Mutating a minibinder against HutD

The target was the HutD protein from Rhodobacterales.

Target sequence: MRLIPYSRLVAAPWKNGGGETREIAVSPSGAGYDDFDWRLSIATIAEDGAFSAFPGIDRTLILLAGKGVAMRLGDQGEHVLQSGQRLQFAGEQIVQSRLLDGTVQDLNVMLRRDRMTAHIDTEPLQRRTVLDLGIGGGAIFVCEGQAVLSDGTVLGRWDTILSEADDMEQITLTGKAGLILIRFHPVPCA

Starting binder sequence: MEEKEITYKEFKEIYKKYKKNSYYIYKDGYVYFYFEKDGKKYVAYYYQLGVNAEDRKYFVKLYD

A model of the two together, with the target as the first chain:
């Protein structure tokens, strides 16, 4: 497994100046937006605006902090997200965002539709728990509180544990936290 | 043969031994790992969803 502290993430400002993105991880390592299989990031949205399009990508956006964001998908009505709520949408979708009151931050899970799927759970950590992200690999993301590894390492707000495909590690956590569990799987070929 | 319950360690050993010439699929919460041993076709599988890995059960059976 690999530990990715939030404090080590590098902010990349958006071209329009309306926010910034911190990449947590990408697969393959070093992949760009045209060739990743999956990408995890934390976005800061500071202004109303449109999202960039990502053809061929399925997205899940999970609100981590802030008062809320309303997201309009094409001609459909608005989906209001508050902390802990999520929205799944196609990267080709025209998305307009409107901040309810000030800046928000969200977790983005991006999947190349023809190569990768994921199952995403939100789970409380309240007692010693053994987690298994499986043969496809995955991530444990700390939304709030603290998770403690068996060696005593403490993971706090927005820290990530990454488990690579084929590692098949069982990860023992103690502490009290809100967790997002992400398990990746390749799309079956026809 | 009927399905046989195996341990997590046994599943991991099967996967690592056969993965180079095998494949898996994920469907409806299940991981299905298909492999060949001594000319026979097997599937090793488990239900992946849920939080506590200590409650997870693993199985293997012939599938042809």
């Amino acid at each position: 497994m690999r530990l990715i502290p939030y404090s080590r993430l590098v902010a990349a400002p958006w071209k329009n100046g309306g926010g910034e993105t911190r990449e947590i991880a990408v697969s393959p390592s070093g992949a760009g937006y045209d060739d990743f299989d999956w990408r995890l990031s934390i976005a800061t949205i500071a202004e109303d605006g449109a999202f960039s399009a990502f053809p061929g990508i399925d997205r899940t956006l999970i609100l981590l902090a802030g008062k809320g964001v309303a997201m309009r998908l094409g001609d459909q009505g608005e989906h209001v997200l508050q902390s802990g709520q999520r929205l799944q949408f196609a990267g080709e979708q025209i998305v307009q965002s409107r901040l309810l009151d000030g800046t928000v931050q969200d977790l983005n899970v991006m999947l190349r539709r023809d190569r990768m799927t994921a199952h995403i759970d939100t789970e409380p950590l309240q007692r010693r728990t053994v987690l298994d992200l499986g043969i496809g690999g995955g991530a444990i993301f700390v939304c709030e509180g603290q998770a403690v590894l068996s060696d005593g390492t403490v993971l706090g707000r927005w820290d990530t544990i990454l488990s690579e495909a084929d590692d098949m590690e069982q990860i023992t956590l103690t502490g009290k936290a809100g967790l997002i569990l992400i398990r990746f799987h390749p799309v079956p070929c026809a | 043969m009927e399905e046989k319950e195996i341990t997590y360690k046994e599943f991991k050993e099967i996967y690592k031994k056969y993965k180079k010439n095998s494949y898996y699929i994920y469907k409806d919460g299940y991981v299905y790992f298909y492999f060949e041993k001594d000319g026979k076709k097997y599937v090793a599988y488990y239900y992946q969803l849920g939080v506590n890995a200590e409650d997870r059960k693993y199985f293997v059976k012939l599938y042809d």

All structures and outcomes below came from computational prediction, and none was measured in an experiment.

1. The predicted affinity conferred by Y15V/V31F/L49S trailed far behind that of the starting design, which remained the current lead. In the binder, Y15 on helix 1 had hydrogen-bonded to target D166 and lain against I135 and M168. Binder V31 on strand 2 had also touched target I135, and loop residue L49 had rested on target H119. The mutant could not be placed reliably on HutD, and the loss could not be assigned to any one mutation.

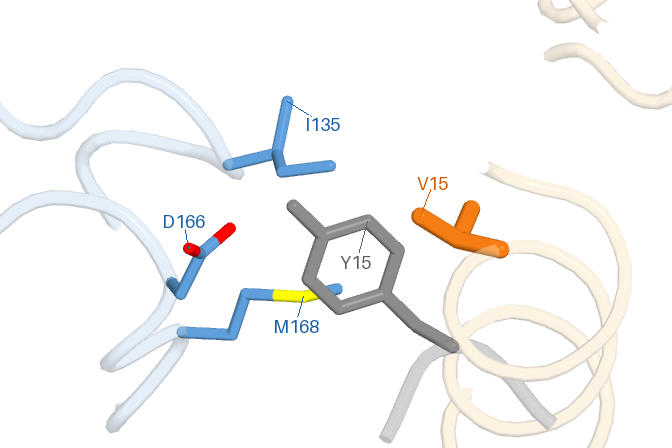
Y15V beside target I135, D166 and M168, with the old side chain in gray, the new one in orange and target residues in blue. The close-ups each come from a single predicted structure, whose polar contacts are dashed; the discussion ignores those that don't recur across predictions.

2. Under Y26N, modelled affinity moved sharply downward, and the mutation was dropped. Binder Y26 on strand 1 had leaned against target H185. No dependable binding mode emerged with asparagine, which suggested that a short polar amide could not replace the broad surface of the ring.

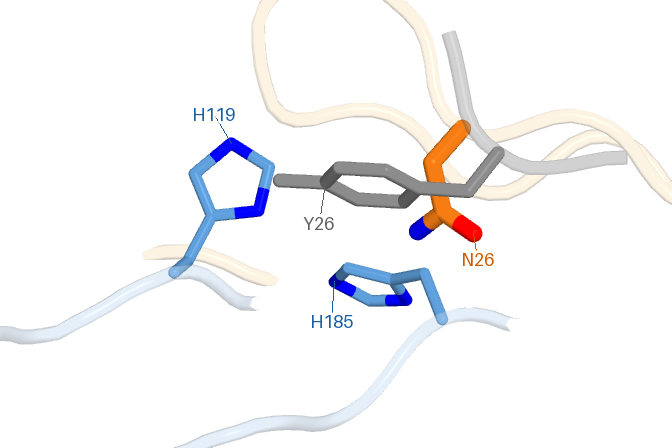
Y26N with target H119 and H185.

3. Where F11L/V31L/N52L was made, computed affinity fell steeply, leaving the current lead in place. Binder F11 on helix 1 had contacted target M168, binder V31 had met target I135, and N52 in the binder loop had only grazed target V130. Leucine kept positions 11 and 31 hydrophobic but changed their shape. The complex was too uncertain to show which mutation mattered.

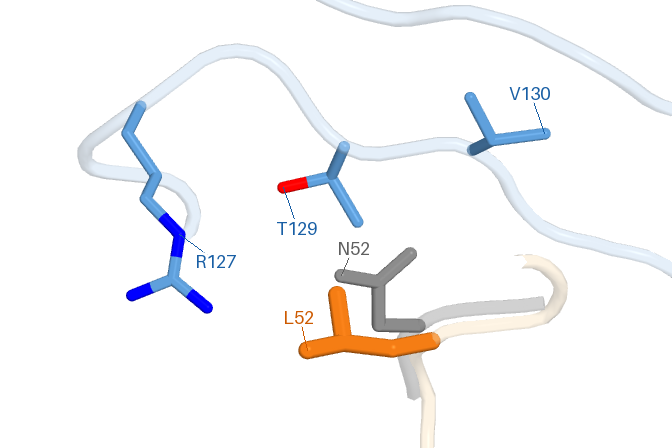
N52L near target R127, T129 and V130.

4. The Y26F/Q48L/L49S mutant showed greatly reduced predicted binding and was set aside. Binder loop residue Q48 had hydrogen-bonded to target H185 and the L133 backbone while lying along R183. A leucine side chain cannot make such bonds, but binder Y26 also lost its hydroxyl and L49 its hydrophobic bulk. These effects were inseparable, and no trustworthy arrangement was found.

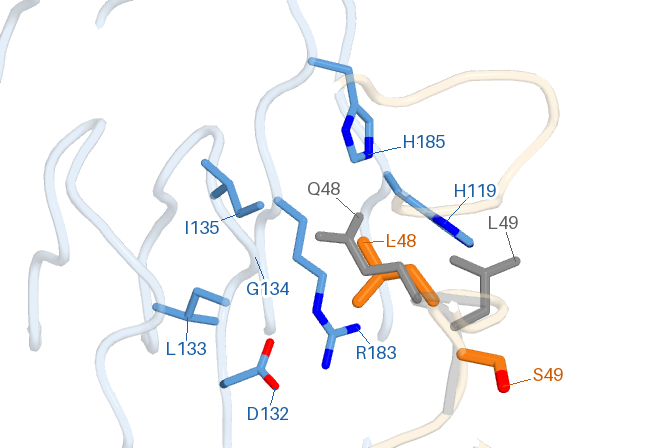
Q48L/L49S among target residues including H119, L133, R183 and H185.

5. Introduced into the binder, Y24L was a roughly neutral change for predicted binding and was not kept. On strand 1, Y24 had touched target I135, H185 and P186 and hydrogen-bonded to H185, whereas leucine retained only I135. Binder V31 also left target I135, but binder F11, Y26 and V51 gained target I135, P186 and T129, respectively. The new packing may have offset the losses.

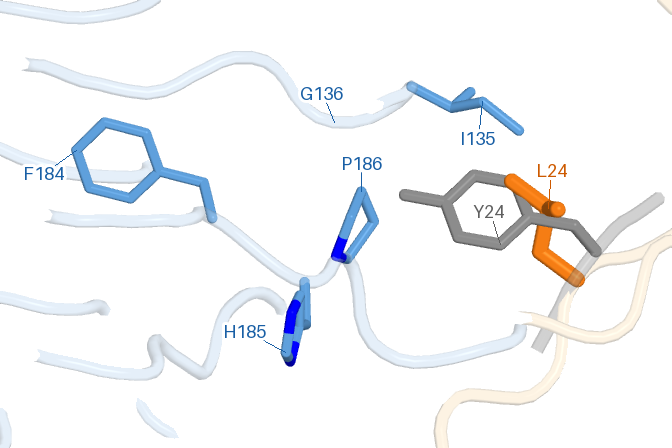
Y24L with target I135, H185, P186 and their neighbours.

6. The modelled affinity conferred by Q48Y trailed that of the current lead, so glutamine stayed. The mutant's position on HutD was unresolved. Plausibly, a rigid ring in this loop could not reproduce the way the slimmer, flexible amide bridged target H185 and the L133 backbone.

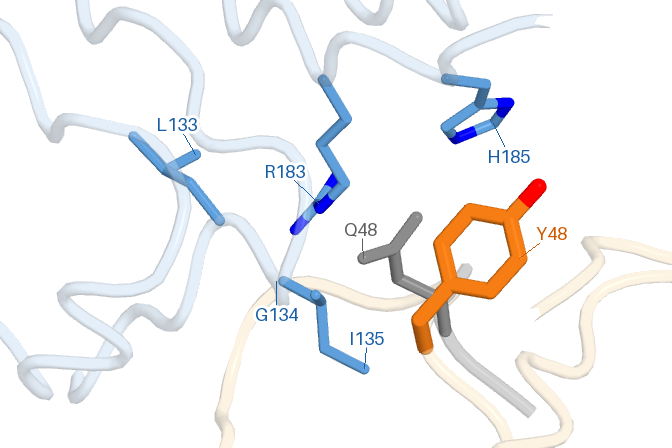
Q48Y amid target residues including L133, R183 and H185.

7. Under A53Y, expected affinity moved far downward, and alanine was retained. Binder loop residue A53 had formed a backbone-to-backbone hydrogen bond with target V130 and nestled against V130, L131 and D132. Such a close approach probably left little room for tyrosine, although there was no reliable complex to confirm a clash.

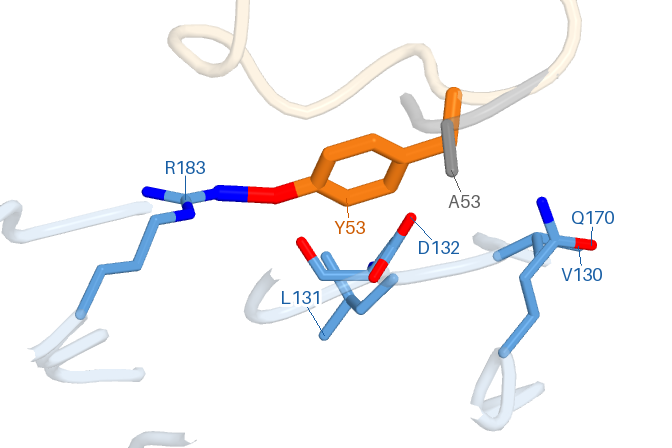
A53Y with target V130, L131, D132, Q170 and R183.

8. Where Y18F/G50R/F59R was made, predicted affinity slipped, and the current lead stood. The backbone of binder loop residue G50 had hydrogen-bonded to target R183, which the new arginine merely brushed. Binder positions 18 on helix 1 and 59 on strand 4 had no lasting target contact before or after, while binder R56 gained packing against target D132. Trading a hydrogen bond for a nearby like charge may have hurt, but G50R was not tested alone.

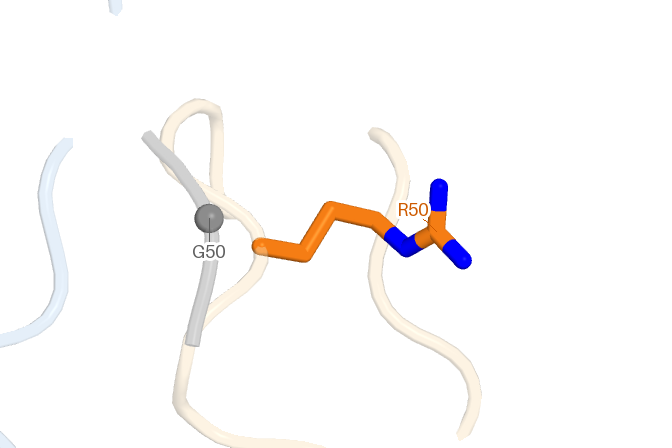
G50R, with no target residue near enough to be drawn.

9. The Y8F mutant showed improved predicted binding and became the current lead. On helix 1, the ring still lay against target M168 and Q170, but its hydrogen bond to the M168 backbone went with the hydroxyl. Binder K12 gained a hydrogen bond to the target D167 backbone, and binder Q48 lost its bond to the target L133 backbone. The ring therefore seemed to be the useful part, and the hydroxyl may not have repaid the cost of removing it from water.

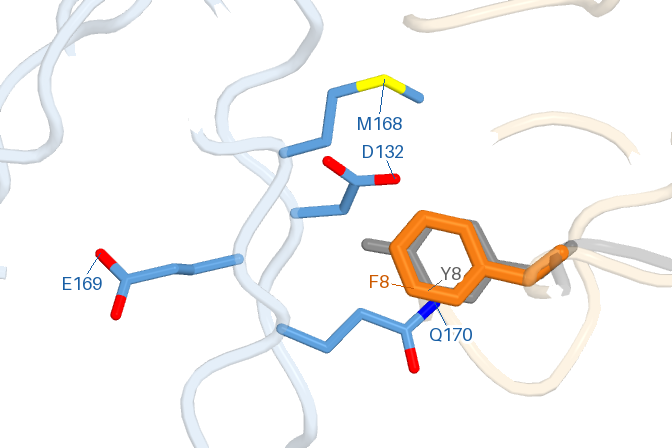
Y8F beside target D132, M168, E169 and Q170.

10. Introduced into the new lead, F11D/Y24F/V51E was a major setback for computed binding and was discarded. Binder F11 had touched target M168, binder Y24 had hydrogen-bonded to target H185, and V51 in the binder loop had contacted target E123. A carboxylate could be unfavorable beside either methionine or glutamate, and phenylalanine lacks the bonding hydroxyl. With no credible bound structure, these explanations remained conjecture.

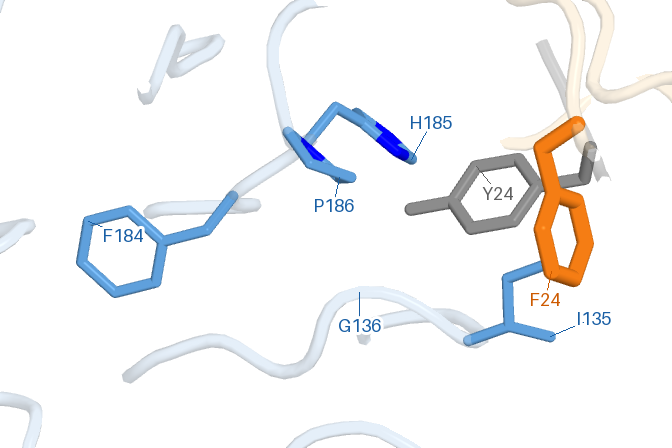
Y24F laid onto the earlier design's pose, with target residues including I135, H185 and P186.

11. The predicted affinity conferred by L49F fell short of the current lead's, and leucine was kept. The larger loop side chain still met target H119 and now reached R183. Binder Q48 recovered its bond to the target L133 backbone, but binder G50 lost its hydrogen bond to target R183, and binder V51 lost target E123. The ring apparently gained its contact at the expense of neighbouring loop residues.

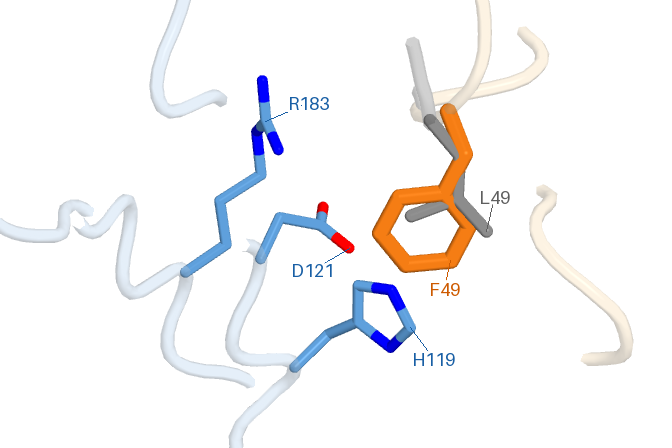
L49F with target H119, D121 and R183.

12. Under F11M, modelled affinity moved downward, so the mutation was not carried forward. Methionine on helix 1 still touched target M168. Binder K12 lost its hydrogen bond to the target D167 backbone, while binder Q48 regained its bond to target L133. A flat, rigid ring may have seated the helix against M168 better than a flexible chain did.

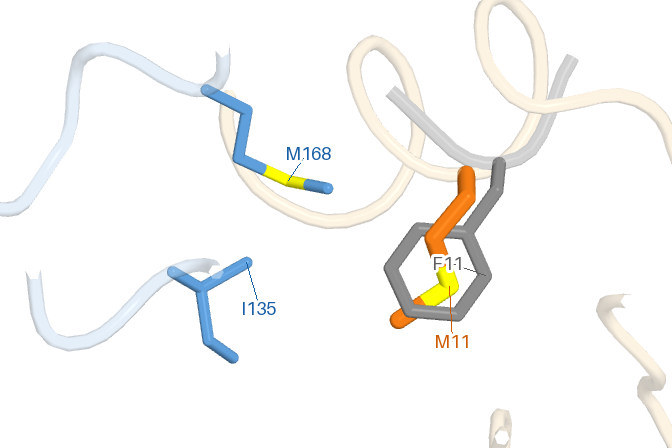
F11M beside target I135 and M168.

13. Where K19E/Y46D/Q48K was made, expected affinity dropped heavily, and the mutant was rejected. Binder K19 on helix 1 had formed a salt bridge with target D166, and binder Y46 on strand 3 had skimmed target G134 and I135. Binder Q48 had engaged target R183 and H185. In that geometry, E19 would face an aspartate and K48 an arginine. Repulsion was thus a reasonable inference, though the prediction settled on no clear binding mode.

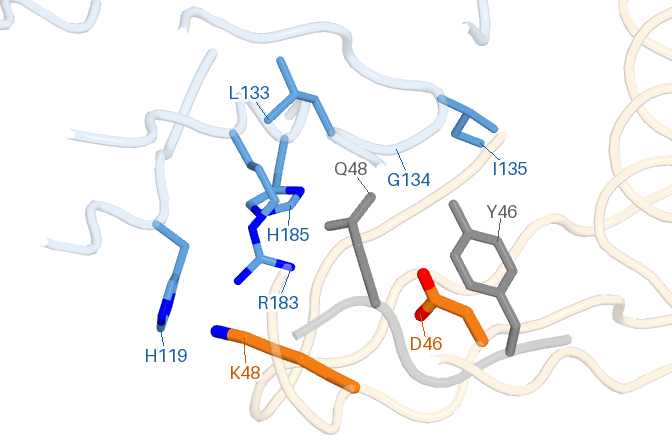
Y46D/Q48K among target residues including G134, I135, R183 and H185.

14. The Y15I mutant showed reduced binding in the prediction and did not replace the current lead. Isoleucine kept target I135 but lost the tyrosine's packing against D166 and M168, along with its hydrogen bond to D166. Binder K12 also lost its bond to the target D167 backbone. Binder F33 gained target I135, and binder Y46 touched target M168 and bonded to the I135 backbone, without making up the difference. Position 15 appeared to need tyrosine's reach and polar tip, consistent with the earlier mutant containing Y15V.

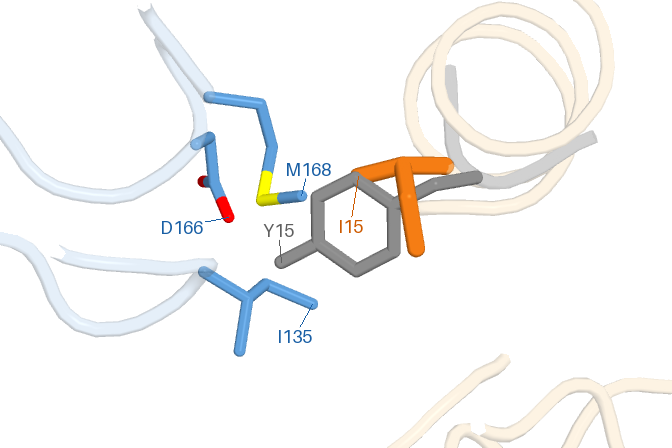
Y15I with target I135, D166 and M168.

15. Introduced together, V31E/Y34F/R56N was a large improvement for predicted binding and gave a new current lead. On strand 2, E31 kept valine's contact with target I135, added G134 and hydrogen-bonded to the I135 backbone. Binder position 34 on the same strand had no persistent target contact with either side chain. In the loop, R56N gave up a salt bridge to target D132, now only lightly touched, but removed a positive charge near target R183. Elsewhere, binder F11 and N52 gained target I135 and T129, respectively, and binder Q48 bonded to the target L133 backbone again. Binder Y24 and G50 lost their hydrogen bonds to target H185 and R183, and binder V51 left target E123. The new backbone bond and the relief of repulsion were both plausible contributors, but neither was isolated.

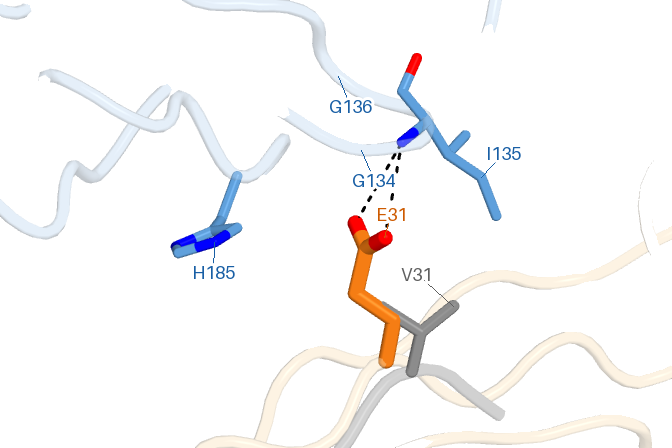
V31E beside target G134, I135, G136 and H185.

16. The computed affinity conferred by Y15K/Y26G/Q48L lagged far behind that of the current lead, which was retained. The mutations removed the binder rings that had covered target I135, M168 and H185, as well as the groups that had hydrogen-bonded to target D166, H185 and the L133 backbone. No convincing complex formed. Each position had already suffered under a different single mutation, so all three may have contributed.

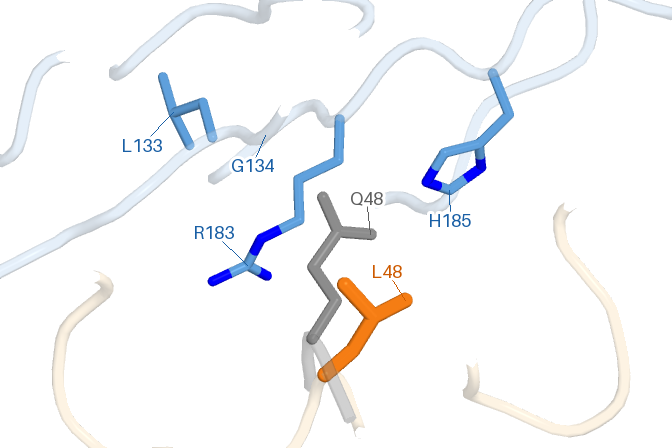
Q48L laid onto the earlier design's pose, with target L133, G134, R183 and H185.

17. Under A53T, predicted affinity moved steeply downward, and the mutation was left behind. Threonine preserved the main-chain bond to target V130, added hydrogen bonds to the V130 and D132 backbones, and packed against D132. Binder F8, K12 and Q48 also made new contacts with target D132, M168 and R183, respectively. However, binder K19 lost its salt bridge to target D166, binder Y24 left target H185, and binder Q48 lost its bond to target L133. Taken with A53Y, this suggested that extra bulk here disturbed the wider interface, even when local contacts looked richer.

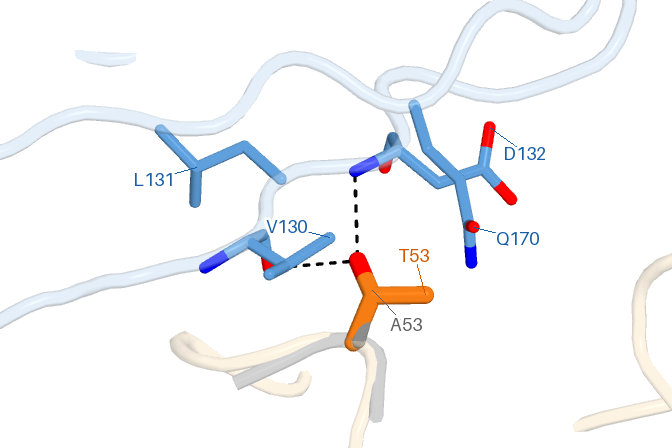
A53T with target V130, L131, D132 and Q170.

18. Where Y23F was made, modelled affinity climbed, and the mutant became the current lead. Either ring on strand 1 rested against target P188. Binder Y46 gained packing and a hydrogen bond with target D132, while binder Y58 lost its bond to that aspartate. Binder E31 came near the like charge of D132, and binder A53 lost target L131. A less polar ring may have suited proline, but the contacts did not clearly explain the gain.

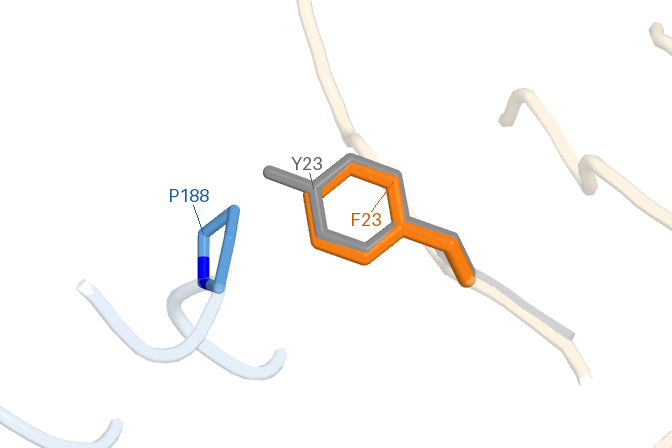
Y23F beside target P188.

The best design overall was mutant 18, which carried Y8F/Y23F/V31E/Y34F/R56N. It had a confidently modelled interface and was predicted to bind far better than the starting design.

Final binder sequence: MEEKEITFKEFKEIYKKYKKNSFYIYKDGYEYFFFEKDGKKYVAYYYQLGVNAEDNKYFVKLYD

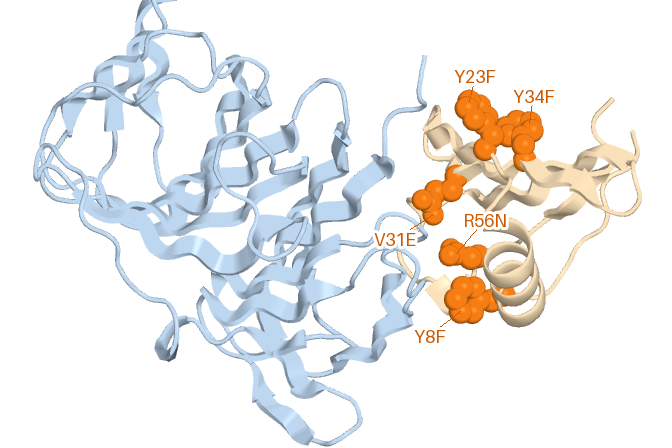
The whole final complex, with the target in pale blue, the binder in pale orange and side chains that differ from the start as orange spheres.

For this target, the predictions favored an aromatic face on binder helix 1 against target I135 and M168. That meant phenylalanine at 8 and 11, and tyrosine at 15 to reach target D166. Binder K12 and K19 complemented it by engaging the target D167 backbone and the charge of D166. On the binder strands, they favored F23 against target P188 and Y26 against target H185, while position 24 accepted either tyrosine or leucine against target I135. Binder E31, bonded to the target I135 backbone, was favored as part of a set with F34 and N56.

In the binder loop, the predictions favored glutamine at 48 beside target R183 and H185, leucine at 49 against target H119, and a small alanine at 53, where the backbone paired with target V130. Binder E54 formed a salt bridge with target R128, though it was never varied. The changes to avoid were added bulk at 48, 49 or 53 and loss of the rings at 11, 15 or 26. Combined mutants also argued, less firmly, against an acidic residue facing target D166 or a basic one beside target R183.